Scientist: The target is a SnoaL-like domain-containing protein from Actinomycetes, and the binder is a nanobody, each numbered sequentially along its chain.

Target: MTGVATDRAAMTGLWDAWTEMWNGATGLAGKIVTEDFRIAFGTRIPAADAIRGPRDLAAFVDGFRAGYEALVYRTDIGPAVDGGLVACRWVADFTKAGVERRTGGIDMLRVEDGAGGPRIAEVWSLTGTRSL

Starting nanobody: QVQLVESGGGLVQAGGSLRLSCAASGFTDNNYIVWWYRQAPGKEREWVAAIFTASGRSWYADSVKGRFTISRDNAKNTVYLQMNSLKPEDTAVYYCNVDEFIDLLIVRSYWGQGTQVTVSA

Computed backbone of the complex, before any changes:
């Protein structure tokens, strides 16, 4: 058994930083994702499909957040960790056009080891349609 | 009802410039992505530029970086594509596309009818 507790703590730390990055701390992108980082959403989003690395990611998140008021992501269930895979149920509260909303989703992170430690290399992000 | 109207296409010599416009109506806010795509005869449609209308943040395909600029005028509900240093390889029908966000999702995608750009050698 190799580093299960340490690996889980590192993976939980990456999940927490990923959440903070989506909450507006986009400078964290350079610390937590790989240089060839990619993300796919549950629908085709060509701007997201074009993301490579932390600078593209930070710019995308900044642009995305500008369309909402009071957008806050929180962990709901997880993260579930298995090796280099991290999956977590999240919820988001936001205001759009003066209406308060809540929705949720699931992200799956694929983590790679590198010279500067573990970093997120790929994400599948699925946002649900169910209003909470 | 959402409507997209492209304009500004035409014939231009290599090295020249054109400005395309995408006039949008029927949207209730500025929370959408506007895309410019192009399709040359016999080829698949490919994206060239995109902009978040809420922030003005923009992206470009590698083939057009440094030559094309996407911009917005929210007062006119219009997005522009300034195309400079045009090459024969830029010849295509150019399409405006809008991806509308609802509750953190893209729920609906709208397409214009396209405008022809022809670049002669």

What is the site like?

Colleague: It is largely hydrophobic, with target F60, F64, Y68 and F94 near the charged K96 and R101. The nanobody's CDR2 lies against the helix carrying target F60 and F64, while CDR3 reaches the neighboring strands. All structures and outcomes here are computed, not measured.

Scientist: Does binding rise after S to T at position 55?

Colleague: No, predicted binding falls. The CDR2 serine only grazes target G63 and A66, and the threonine design cannot be placed reliably. Its extra methyl may crowd the helix, but the contacts don't establish that.

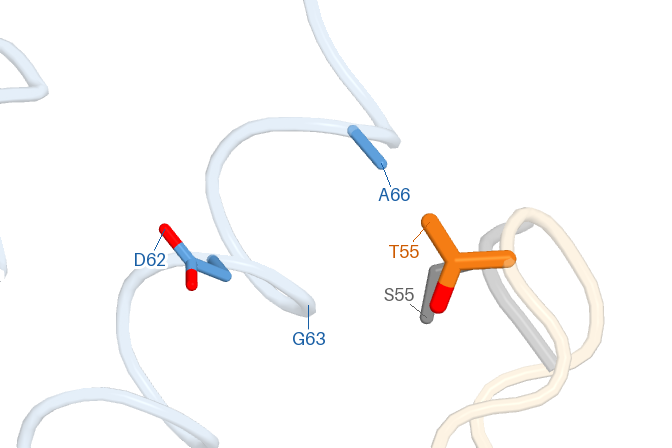
S to T at position 55, overlaid on the earlier pose near target G63 and A66, with the old side chain gray, the new orange and target residues blue. In every panel, a dashed line is a polar contact in that particular model; a bond that most other predictions lack is treated as absent in the text.

Scientist: Verdict on L to F at position 105?

Colleague: Beneficial in the prediction, making this the incumbent, the best design so far. The CDR3 leucine rests on target T127 and T129, whereas phenylalanine reaches target W22, F41, I45, F60 and F64. That mostly aromatic cluster plausibly suits a ring better than leucine.

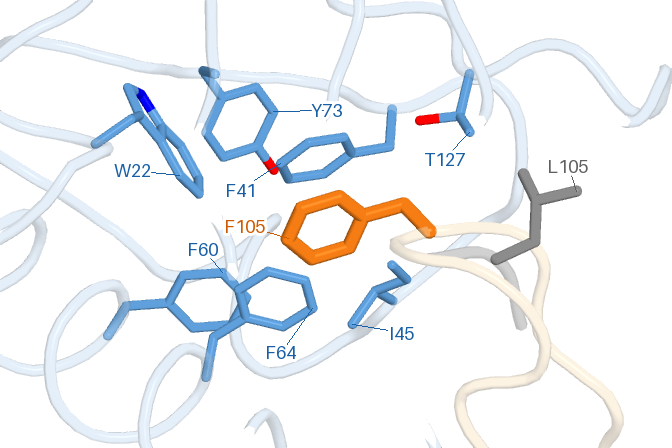
L to F at position 105, among target W22, F41, I45, F60 and F64.

Scientist: Explain what T to S at position 28, N to Q at 31 and L to K at 104 do together.

Colleague: They greatly impair predicted binding, leaving no reliable pose. In CDR1, T28 has no steady contact and N31 hydrogen-bonds to target Y68. Binder L104 nestles among target F64, Y68 and F94, so burying a charge there is a likely cause, though it isn't isolated.

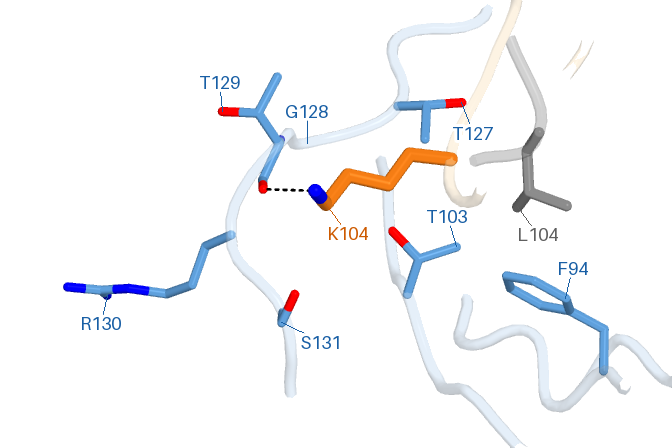
L to K at position 104, near target F94, T103 and T127.

Scientist: Does binding rise after N to I at position 97, D to N at 99 and D to E at 103?

Colleague: Yes, it is predicted to rise, and these CDR3 substitutions carry forward. The longer E103 keeps the salt bridge to target R101 and adds a hydrogen bond to target T103. Position 97 still lacks steady contact, and binder N99 only brushes target I45 and P46. No single substitution can take the credit.

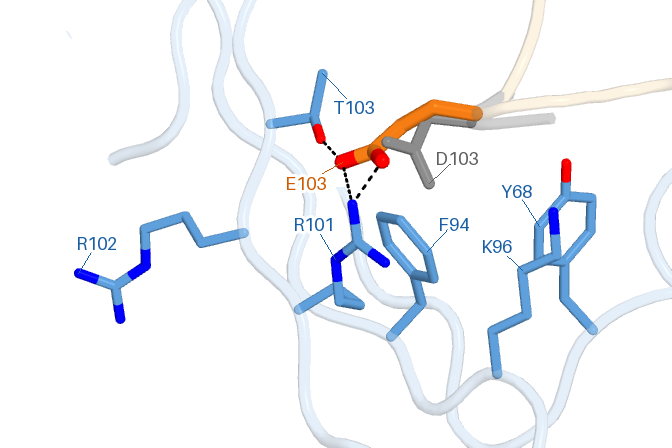
D to E at position 103, beside target F94, R101 and T103.

Scientist: Verdict on N to H at position 31, F to W at 52 and E to D at 103?

Colleague: Beneficial as modelled, giving a new incumbent. Binder H31 hydrogen-bonds to target K96 and the F64 backbone. In CDR2, W52 keeps the old ring's packing and adds a hydrogen bond to the target F60 backbone. These gains may outweigh binder D103 losing its links to target R101 and T103.

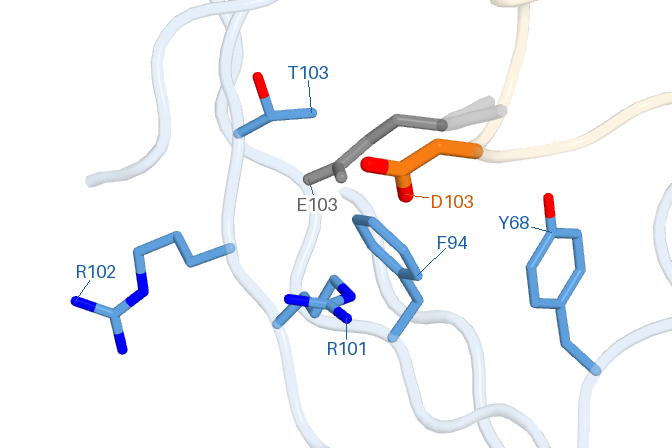
E to D at position 103, beside target F94, R101 and T103.

Scientist: What does F to Y at position 101 do?

Colleague: It sharply impairs predicted binding. This CDR3 phenylalanine lies against target I45, F60 and F64; of those, tyrosine keeps only I45. Its hydroxyl probably fits poorly in such nonpolar surroundings.

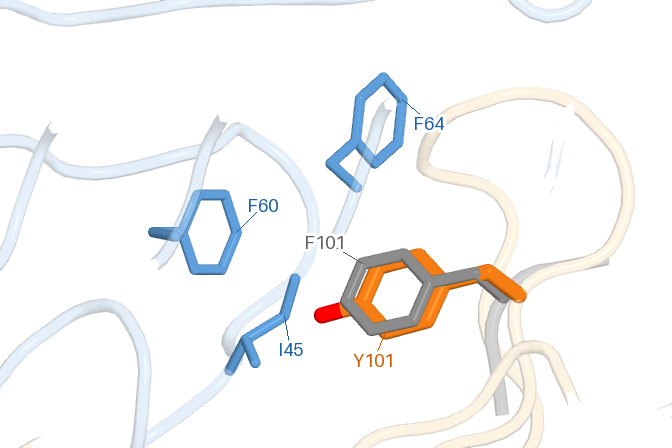
F to Y at position 101, with target I45, F60 and F64.

Scientist: Does binding rise after A to L at position 54?

Colleague: Yes, predicted binding rises, and leucine joins the incumbent. The CDR2 alanine scarcely reaches target A66, while leucine settles against it, presumably burying more nonpolar surface.

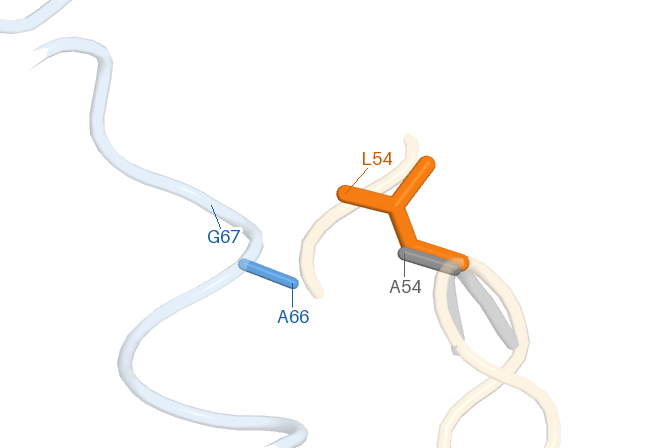
A to L at position 54, by target A66 and G67.

Scientist: Verdict on S to F at position 58 with F to D at 101?

Colleague: Strongly detrimental in the prediction. Position 58 skims target A59 either way. Binder D101 hydrogen-bonds to target Y68 but abandons target I45, F60 and F64, so losing that ring is the likelier cause.

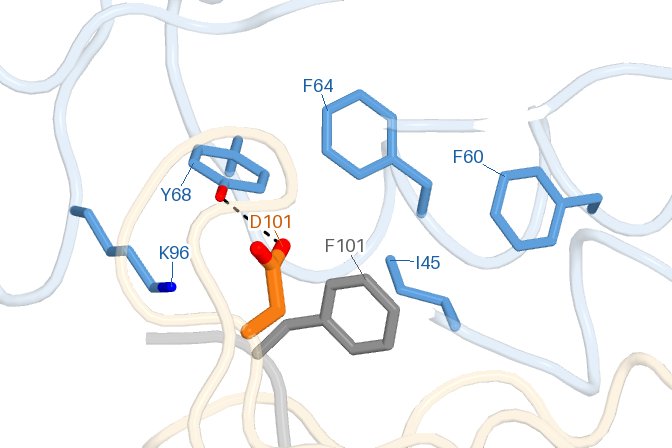
F to D at position 101, with target I45, F60, F64 and Y68.

Scientist: Explain the effect of D to S at position 29, F to G at 101 and L to I at 104.

Colleague: They severely impair modelled binding, and the pose becomes uncertain. The design removes the charge that pairs with target K96, deletes the ring at 101 and reshapes the well-packed side chain at 104. Any of these could contribute.

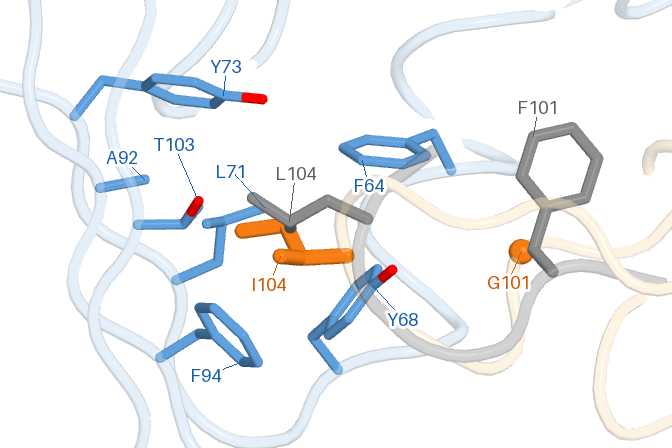
L to I at position 104 and F to G at 101, near target F64, Y68 and F94.

Scientist: Does binding rise after W to R at position 52, L to G at 54 and S to E at 58?

Colleague: No, predicted binding falls steeply, with no dependable pose. CDR2 gives up the tryptophan against target F60 and F64 and the leucine against target A66, which probably loosens its hold on the helix.

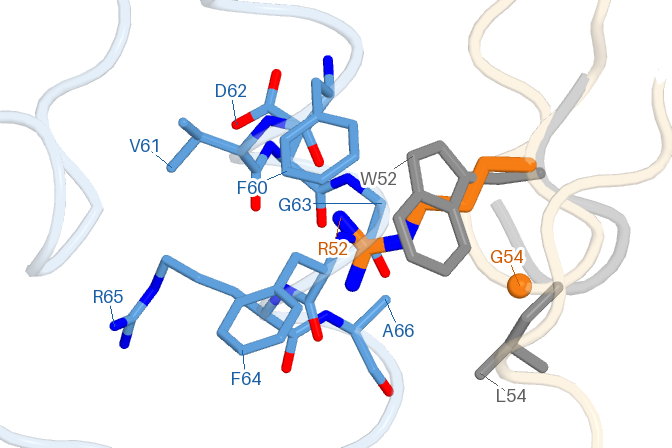
W to R at position 52 and L to G at 54, overlaid on the earlier pose along target F60 to A66.

Scientist: Verdict on S to E at position 109?

Colleague: Neutral as computed, so the incumbent stays. The CDR3 serine has no steady partner, and glutamate merely grazes target P46.

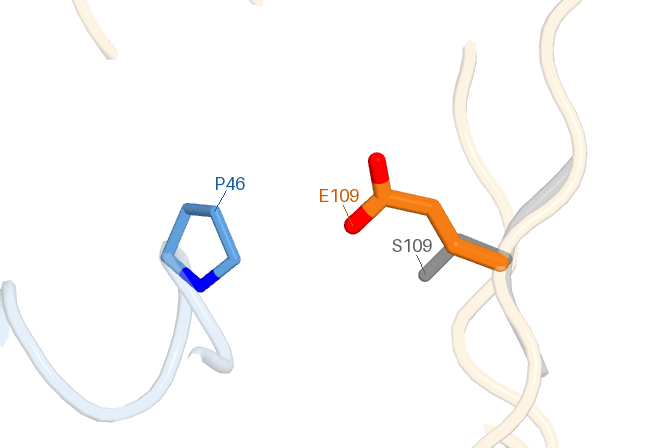
S to E at position 109, near target P46.

Scientist: What does W to Q at position 35 do together with S to E at 109?

Colleague: The pair enhances predicted binding, and both are kept. Binder W35 rests on target P46 and A47; the smaller glutamine hydrogen-bonds to the A47 backbone, while framework Y37 and W47 now meet target P46. Binder E109 forms a salt bridge with target R44. Since E109 alone is neutral, Q35 appears decisive, perhaps by letting the surfaces settle closer.

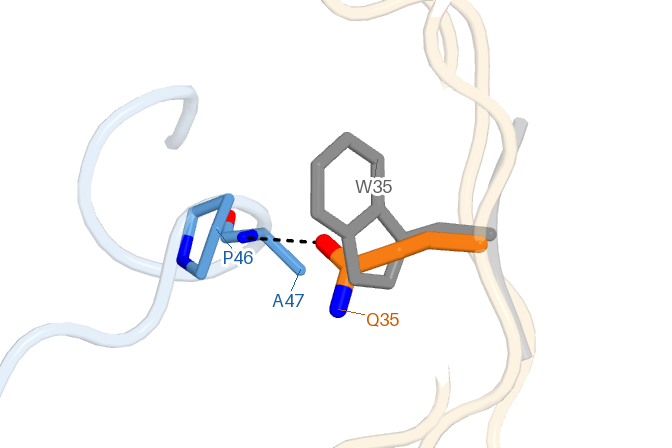
W to Q at position 35, beside target P46 and A47.

Scientist: Does binding rise after N to R at position 99?

Colleague: No, it is predicted to fall. Asparagine lightly touches target I45 and P46, while arginine presses against P46. Those contacts don't explain the loss.

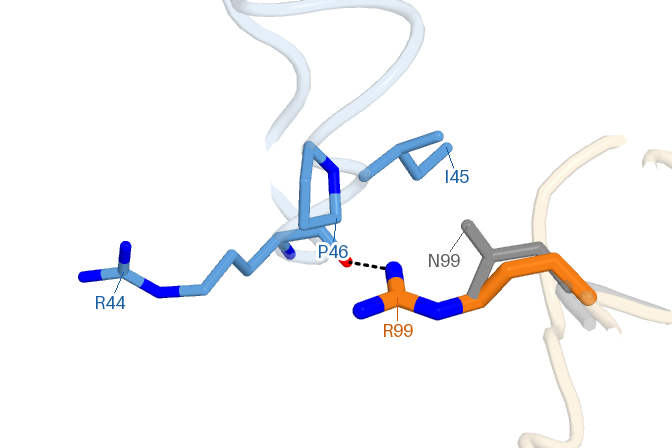
N to R at position 99, near target R44, I45 and P46.

Scientist: Verdict on L to F at position 104 with I to E at 106?

Colleague: Neutral in the prediction, so neither is kept. Binder F104 additionally reaches target L71, Y73, W90 and A92, but E106 loses isoleucine's contact with target T129. The effects may cancel, or both may be small.

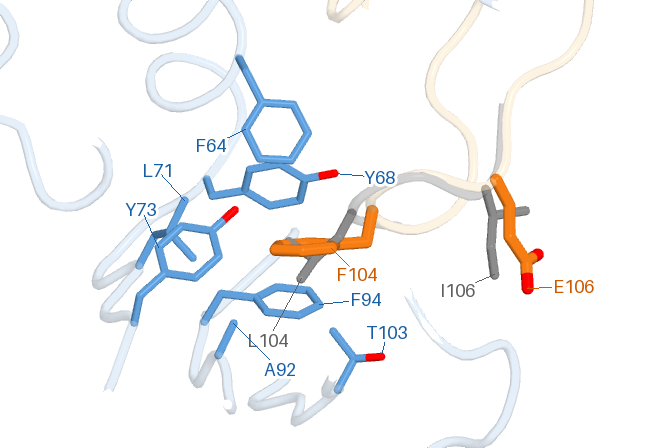
L to F at position 104 and I to E at 106, with target L71, Y73, A92 and F94.

Scientist: Explain what F to S at position 105 does.

Colleague: It leaves predicted binding about unchanged, and the incumbent keeps phenylalanine. Serine leaves the aromatic cluster for target T127 and T129, with backbone-mediated hydrogen bonds to target T43 and G128. This polar arrangement may compensate for the ring.

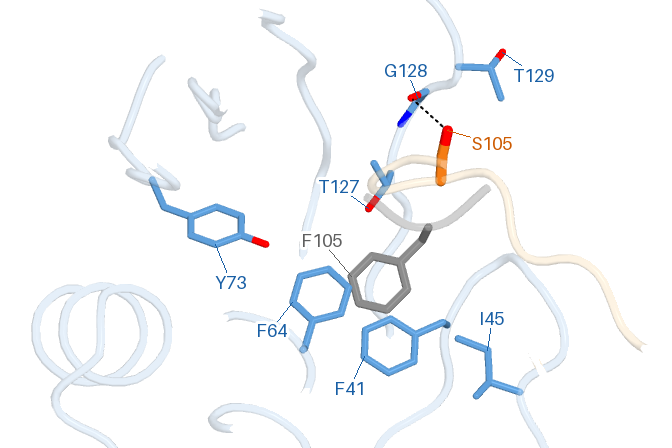
F to S at position 105, with target F41, F64, T127, G128 and T129.

Scientist: Does binding rise after A to N at position 50, W to F at 59 and F to N at 105?

Colleague: No, modelled binding falls. Position 50 stays marginal, and binder N105 trades aromatic packing for hydrogen bonds much as serine does. Binder F59 loses tryptophan's hydrogen bond to the target A47 backbone and its contact with target F60. That makes position 59 a suspect, though an unproven one.

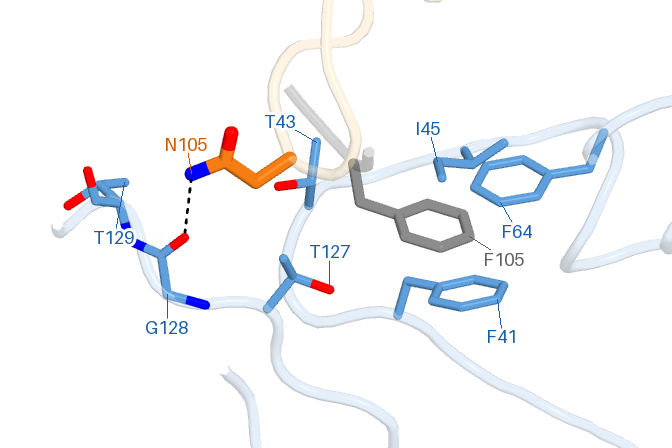
F to N at position 105, with target F41, T43, T127 and G128.

Scientist: Verdict on S to Y at position 55, S to T at 58 and N to Y at 99?

Colleague: Strongly detrimental as predicted. Replacing glancing contacts, binder Y55 hydrogen-bonds to target D62 and binder Y99 to the target R44 backbone, while T58 has no steady partner. However, binder R57 loses its salt bridge to target D62, and binder W59 its hold on target A47. The added bulk may displace better interactions.

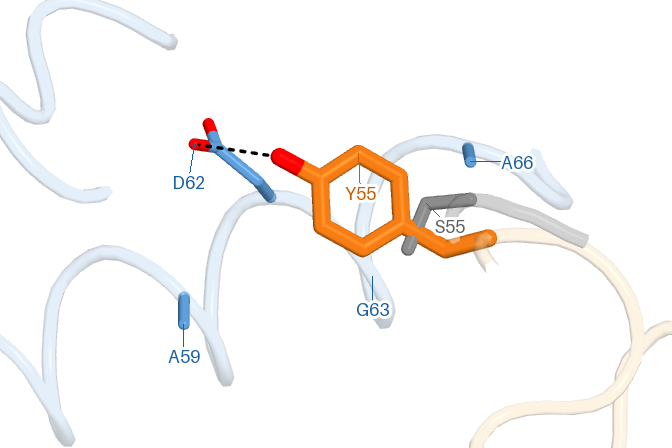
S to Y at position 55, near target D62, G63 and A66.

Scientist: Which design is best overall?

Colleague: The incumbent that gains Q35 and E109, which is predicted to bind far better than the start, with a confident interface. It also carries H31, W52, L54, I97, N99 and F105.

Final nanobody: QVQLVESGGGLVQAGGSLRLSCAASGFTDNHYIVQWYRQAPGKEREWVAAIWTLSGRSWYADSVKGRFTISRDNAKNTVYLQMNSLKPEDTAVYYCIVNEFIDLFIVREYWGQGTQVTVSA

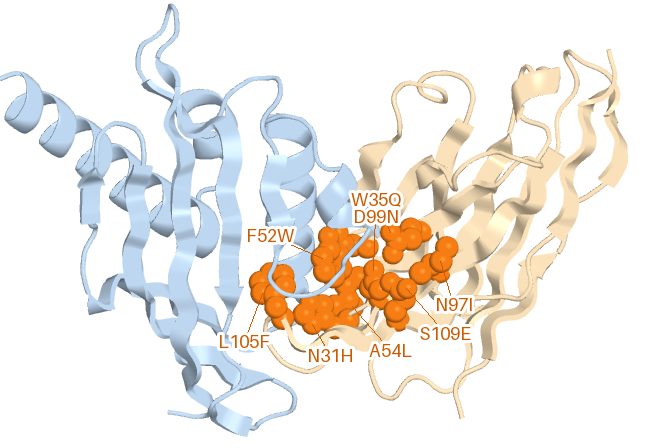
The final complex, with the target pale blue, the binder pale orange and side chains that differ from the start as orange spheres.

Scientist: What does this target want from a binder?

Colleague: The predictions favor a hydrophobic center: phenylalanine at 101 against target I45, F60 and F64, leucine or possibly phenylalanine at 104, and tryptophans at 52 and 59 that both pack and hydrogen-bond. Position 105 accepts phenylalanine or serine, through different contacts.

Around that center, they favor leucine at 54 and glutamine at 35 paired with glutamate at 109. Binder D29, R57 and D103 supply salt bridges, and H31 adds hydrogen bonds. They disfavor a hydroxyl at 101, threonine at 55 and arginine at 99. Less certainly, since the substitutions come in groups, they disfavor charge at 52, 101 or 104 and tyrosines at 55 and 99.